Designing a minibinder against Phytoplasma oligoendopeptidase F

The target is oligoendopeptidase F from Phytoplasma, possibly a single domain of it.

Target sequence: MQIEELLKNEVFTKKMKRYIEFESTLDSLNGGGRGFTSLCETLYETKMHISDTFYEFINNLDETLQEFKKIIKVKKVFLKELIKEEYKLDDEYFRDLYNKIL

Starting binder sequence: SLSKTEILIAIALIIIIIIQKFINDLLKNGELFSEEEKEELKKAKKRLSKLIDKQVEKYPELAEFVEKVQELVKNNPDMTPDEIAETSLAAL

The two are predicted to dock like this:
């Protein structure tokens, strides 16, 4: 009953759809396949074999990406917990509603 | 033709441009972020721009390629990171 009531609640479903869209955007950076992930792996495997200036360039890039990922990871957790707290959901109910709205 | 080093730098520049596009996409939903978080995201994007500028200055033969990748991203907002990477590599 709680799940069915929440699925009909427009305010809740809008918040969940925004969270789902946010998470989908984040997942696009970690998508499988030969494209983006393969390029990142190639750079990290070769950085020590090219030059000190290339190595420093890649490390500066990595430092920037780590700082960015930290902001995003913290925000993702915060947004999920706000929804869980407002609607009194545990992780199992949150996942079930997430999958039904997806 | 491009040296091995220049090819690897081009690959890094593709990655940088993809991340900048991703930051722009996040900022379009800026209501989700505090002003401090937005400032940190803009600062990261600016540092990435400085990295691009430095590499293009050192390797001016990559300038046209960088512009093509930036235009690809600007003109195709729904492209995924994988699609951008594969298309950009094919143009290299």
């Amino acid at each position: 009953m709680q799940i069915e009531e929440l699925l009909k609640n427009e305010v809740f479903t809008k918040k969940m759809k925004r969270y789902i869209e946010f998470e989908s955007t984040l997942d696009s950076l970690n998508g499988g396949g030969r494209g983006f992930t393969s390029l990142c792996e190639t750079l990290y495997e070769t950085k020590m074999h090219i030059s000190d200036t290339f190595y420093e360039f890649i490390n500066n890039l990595d430092e920037t990406l780590q700082e960015f990922k930290k902001i995003i990871k913290v925000k993702k957790v915060f947004l999920k917990e706000l929804i869980k707290e407002e609607y009194k959901l545990d992780d199992e109910y949150f996942r079930d509603l997430y999958n039904k709205i997806l | 033709s491009l040296s091995k080093t220049e090819i690897l730098i081009a690959i890094a520049l593709i990655i940088i441009i993809i991340i900048q596009k991703f930051i722009n996409d996040l900022l379009k939903n800026g209501e989700l972020f505090s002003e401090e978080e937005k400032e940190e995201l803009k600062k990261a994007k600016k540092r990435l721009s400085k990295l691009i500028d430095k590499q293009v200055e050192k390797y001016p033969e990559l300038a046209e390629f960088v512009e093509k990748v930036q235009e690809l991203v600007k003109n195709n907002p729904d492209m995924t990171p994988d699609e951008i990477a594969e298309t950009s590599l094919a143009a290299l």

Every structure here, and every gain, loss or lack of change, is a computational estimate rather than a measurement.

The first design carries I23F and underperforms the starting binder in silico. In the binder's first helix, isoleucine and phenylalanine both meet target F68, but with the ring present, binder F22 loses its own contact with F68. Crowding is a plausible cause, and the starting sequence remains the running best.

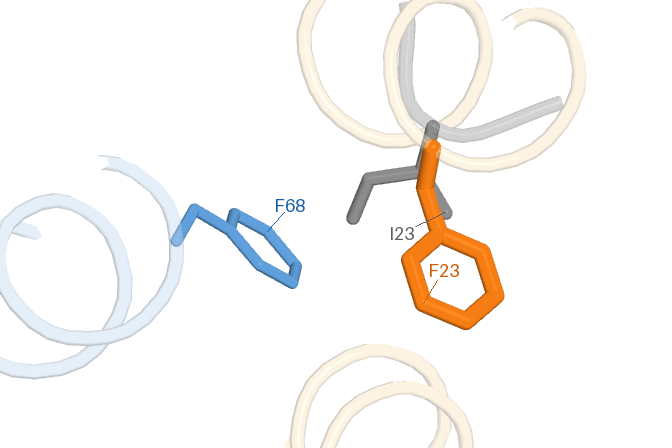
I23F beside target F68, with the old side chain in gray, the new one in orange and target residues in blue. Here and below, any dashes link polar atoms that lie close in one sampled model; only those that persist from model to model count as bonds in the text.

With A12M, predicted binding is greatly reduced. The alanine, also in the first helix, lies against target L43 and F57; methionine keeps both and reaches F54 and I58. Extra contacts need not mean a better fit, and the long side chain probably takes up room the helix needs to sit close. Alanine stays.

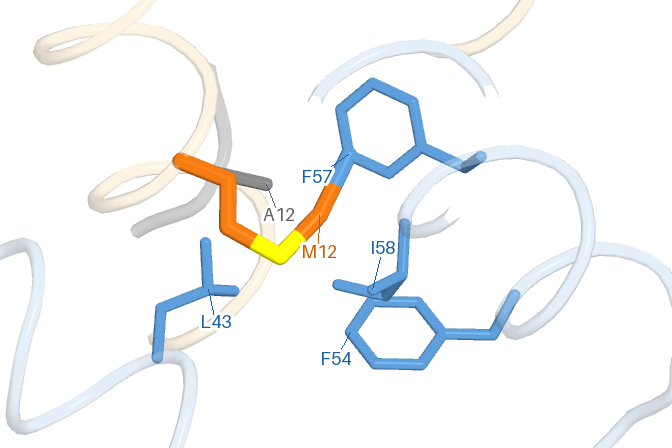
A12M among target L43, F54, F57 and I58.

L48F, in the second helix, leaves predicted binding essentially unchanged. Leucine touches target T64, and phenylalanine adds L61 and F68, while binder A12 and L51 lose touch with target L43 and N60, respectively. The gains and losses may cancel, and the mutation is not kept.

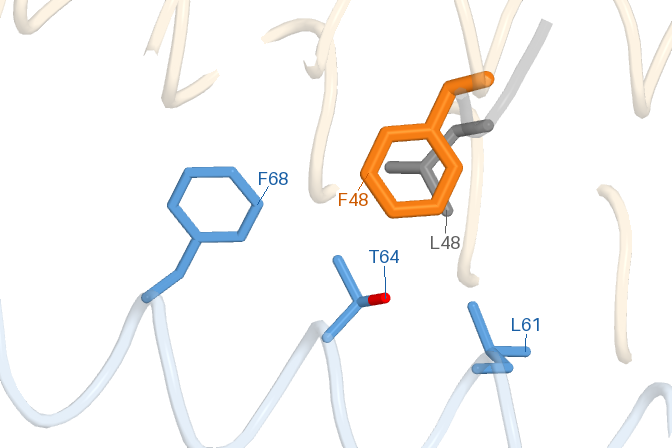
L48F with target L61, T64 and F68.

L32M scores about level with the running best and is not carried forward. This loop residue hydrogen-bonds to target K75 through the backbone, an interaction that survives the change of side chain. Methionine also reaches target L79, to no evident benefit.

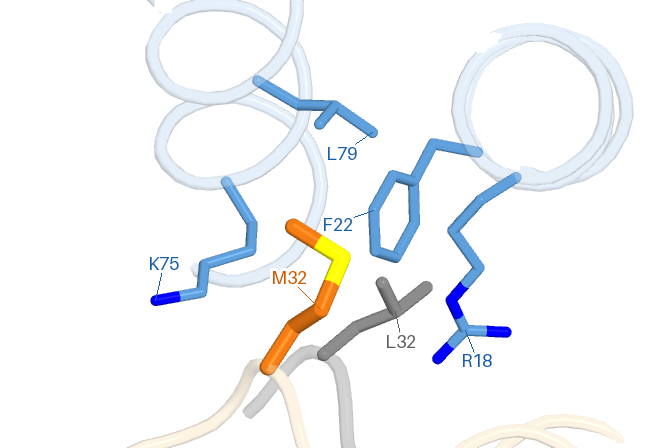
L32M near target R18, F22, K75 and L79.

The calculation disfavors L41M. Leucine in the second helix rests against target F68, whereas methionine only grazes it. The branched side chain seems to cover this aromatic surface better than a slender, flexible one, so leucine is retained.

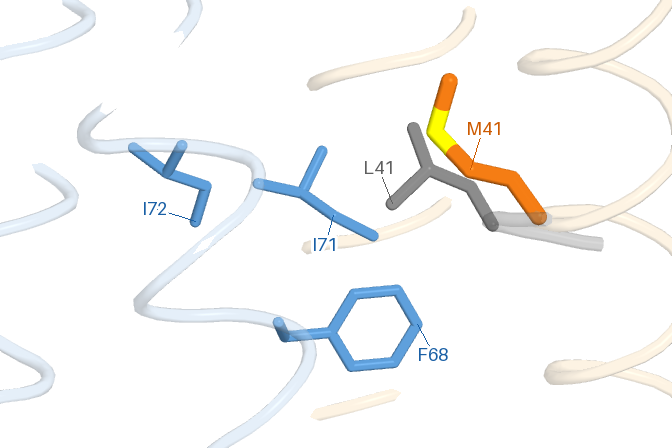
L41M with target F68, I71 and I72.

F22L improves predicted binding and becomes the running best. In the first helix, binder F22 contacts target T25, L26, L29 and F68; leucine gives up L26 but holds the rest. Binder I15 gains target L61 and binder L32 gains target F22, although binder L51 loses L61. A smaller hydrophobic residue may let its neighbors settle more comfortably.

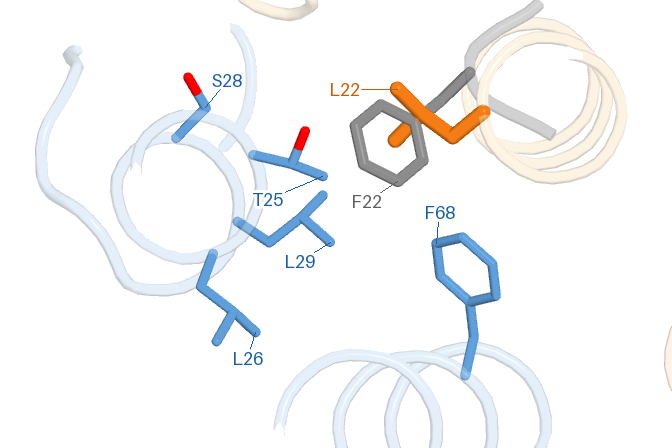
F22L among target T25, L26, S28, L29 and F68.

I11L ranks worse than the running best, now the F22L design, and is dropped. Both isomers meet target L39 and L43 from the first helix, so the contacts do not explain the difference. The position of the side chain's branch may matter.

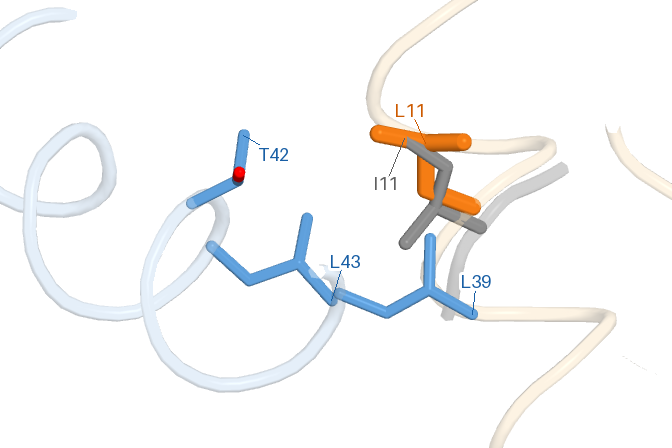
I11L beside target L39, T42 and L43.

I15V outperforms the running best in silico and joins F22L in the sequence carried forward. Isoleucine in the first helix sits among target F36, L39, C40, L43 and L61, and valine keeps all but L43. Binder L8 also picks up target T46. Trimming a carbon while keeping the branched, nonpolar shape plausibly eases a tight fit.

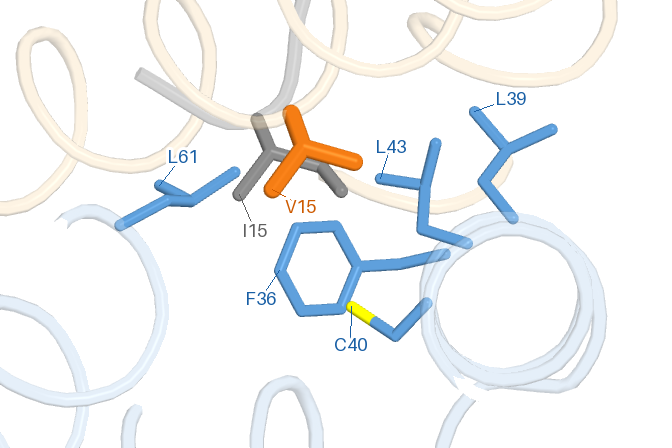
I15V among target F36, L39, C40, L43 and L61.

L26F is favored by the calculation, and the running best now holds F22L, I15V and L26F. Near the end of the first helix, binder L26 touches target F22, F68 and I72. Phenylalanine preserves these and extends to target E21 and T25. There appears to be space here for a broad ring, which suits the aromatic residues around it.

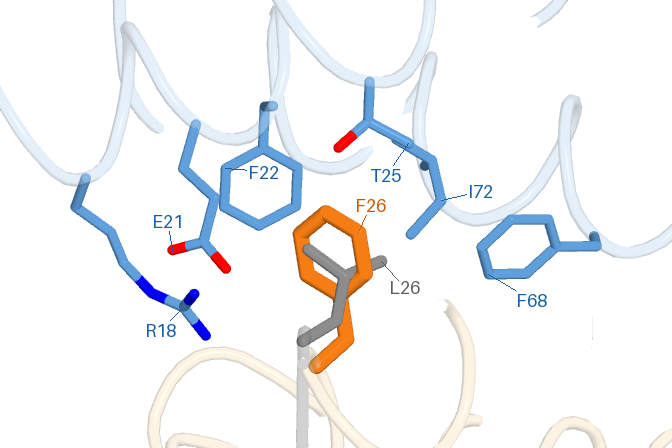
L26F with target R18, E21, F22, T25, F68 and I72.

Predicted binding hardly moves with I18T, and isoleucine stays. Either side chain contacts target F36 from the first helix. Threonine is smaller and more polar, but its branched shape and methyl group may be enough for this limited contact.

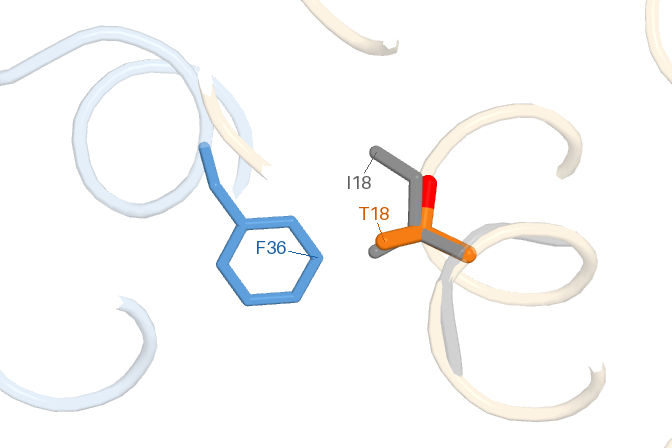
I18T beside target F36.

F33D scores below the running best and is discarded. The loop phenylalanine lies against target F22, I71, I72 and K75. Aspartate still touches K75 and forms salt bridges with it and with target R18, but leaves the hydrophobic residues behind. Exposed salt bridges often yield little, since water competes for the charges, and these apparently fail to offset the cost of placing a charge by a nonpolar patch.

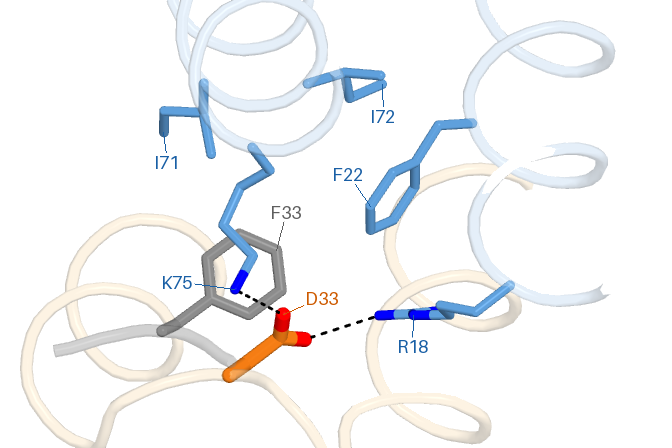
F33D with target R18, F22, I71, I72 and K75.

F33L ranks about the same as the running best, so phenylalanine remains. Of the ring's partners, leucine keeps only target K75, while binder F26 shifts toward K75 and binder N29 hydrogen-bonds to target R18. Leucine thus loses the same hydrophobic partners as aspartate without the penalty, which suggests that nonpolar character matters more here than the ring itself.

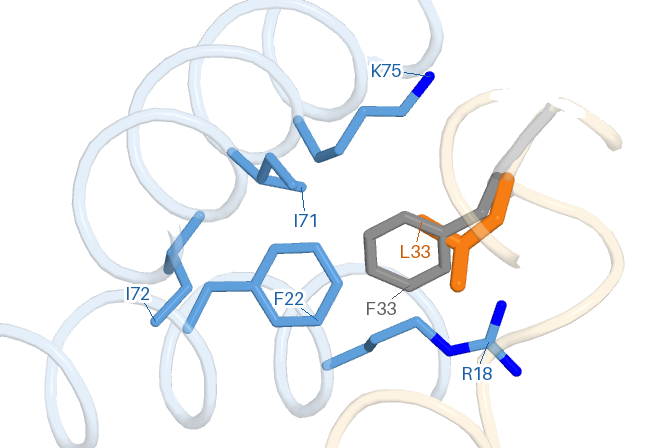
F33L with target R18, F22, I71, I72 and K75.

A12I underperforms the running best by a wide margin in silico and is rejected. Isoleucine keeps alanine's contact with target F57 but trades L43 for L39, and binder L8, a turn away, loses target T46, I50 and F54. Together with the methionine result, this suggests that position 12 has little room, whether the larger side chain is branched or straight.

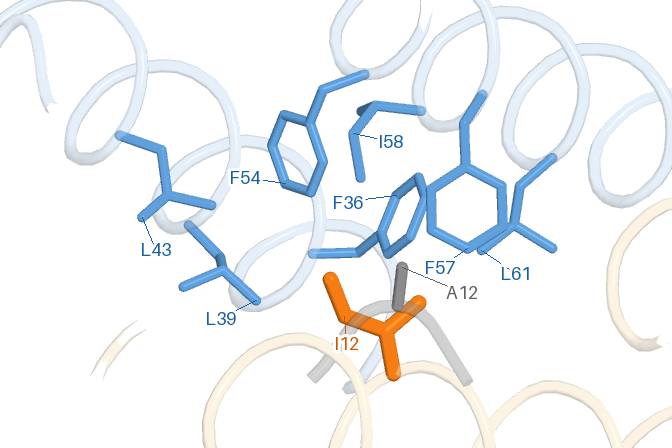
A12I among target F36, L39, L43, F54, F57, I58 and L61.

With L8V, predicted binding is about unchanged, and the running best keeps its leucine. Early in the first helix, leucine contacts target T46, I50 and F54, and valine lets go of I50. That particular contact looks dispensable while the others hold.

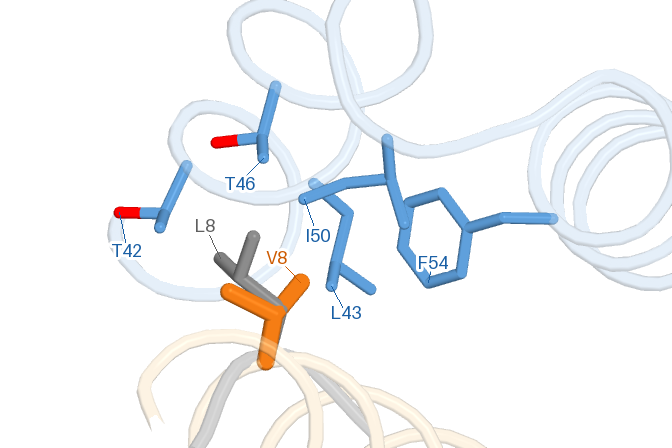
L8V near target T42, L43, T46, I50 and F54.

The calculation neither favors nor disfavors K4Y, which is left out. Lysine near the start of the first helix has no lasting partner on the target, while tyrosine leans against target I50. A contact at the rim may bury too little surface to matter.

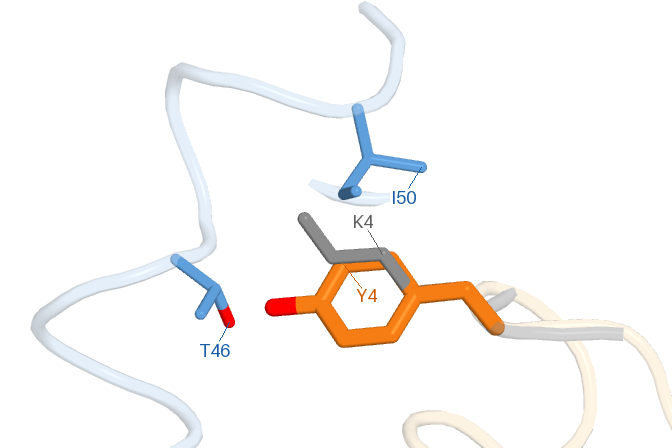
K4Y near target T46 and I50.

I11R reduces predicted binding and is set aside. Where isoleucine meets target L39 and L43, arginine holds only L39, and binder L8, D82 and A85 lose packing against target T46, G35 and L39, respectively. A long, charged residue is probably a poor match for these leucines. Since I11L also falls short, the position seems to depend on shape as well as hydrophobicity.

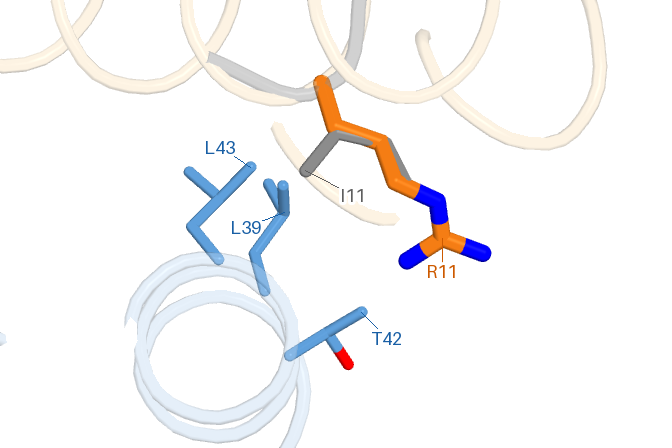
I11R beside target L39, T42 and L43.

L32F scores on a par with the running best and is not adopted. In this background, the loop leucine touches target F22 and L79. Phenylalanine keeps L79 and exchanges F22 for target R18 and L82, and the backbone hydrogen bond to target K75 persists. As with methionine, the loop seems to accept a different hydrophobic side chain without profiting from it.

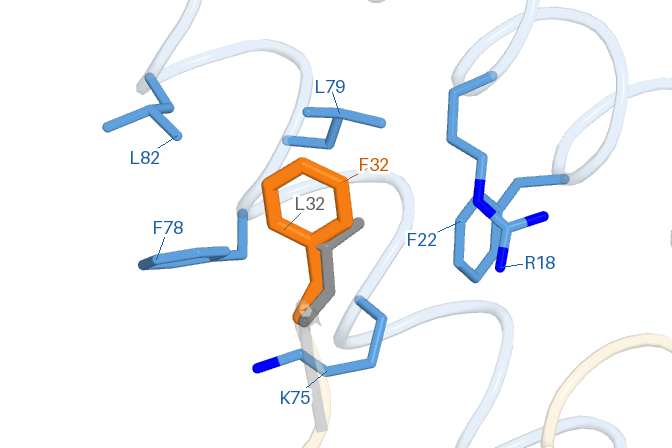
L32F with target R18, F22, K75, F78, L79 and L82.

The best design overall combines I15V, F22L and L26F. It ranks far better than the starting binder, and its interface is predicted with confidence.

Final binder sequence: SLSKTEILIAIALIVIIIIQKLINDFLKNGELFSEEEKEELKKAKKRLSKLIDKQVEKYPELAEFVEKVQELVKNNPDMTPDEIAETSLAAL

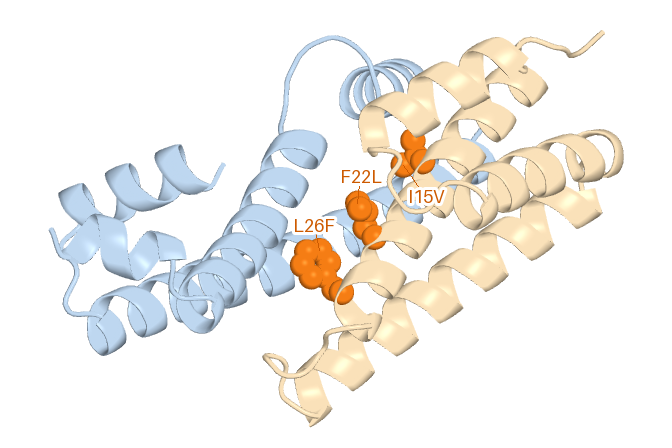
The final complex, with the target in pale blue, the binder in pale orange and the side chains that differ from the start as orange spheres.

For this target, the predictions favor a hydrophobic first helix whose side chains are sized to their sites. Binder positions 11, 12 and 15 face the region of target F36, L39, L43, F57 and L61, and do best with isoleucine, alanine and valine, respectively. Farther along, around target F68, the preferred residues are leucine at 22, isoleucine at 23 and phenylalanine at 26, supported by leucine at 41 in the second helix. Loop position 33 favors a nonpolar residue, either phenylalanine or leucine. Binder positions 4, 8, 18, 32 and 48 tolerate the substitutions tried but gain nothing from them.

Above all, the predictions argue against enlarging binder A12. They also disfavor a ring at 23, methionine at 41, leucine or arginine at 11, and aspartate at 33, even though it forms salt bridges. Added contacts are a poor guide on their own: what the calculation appears to reward is a side chain that fits the available space and leaves its neighbors well seated.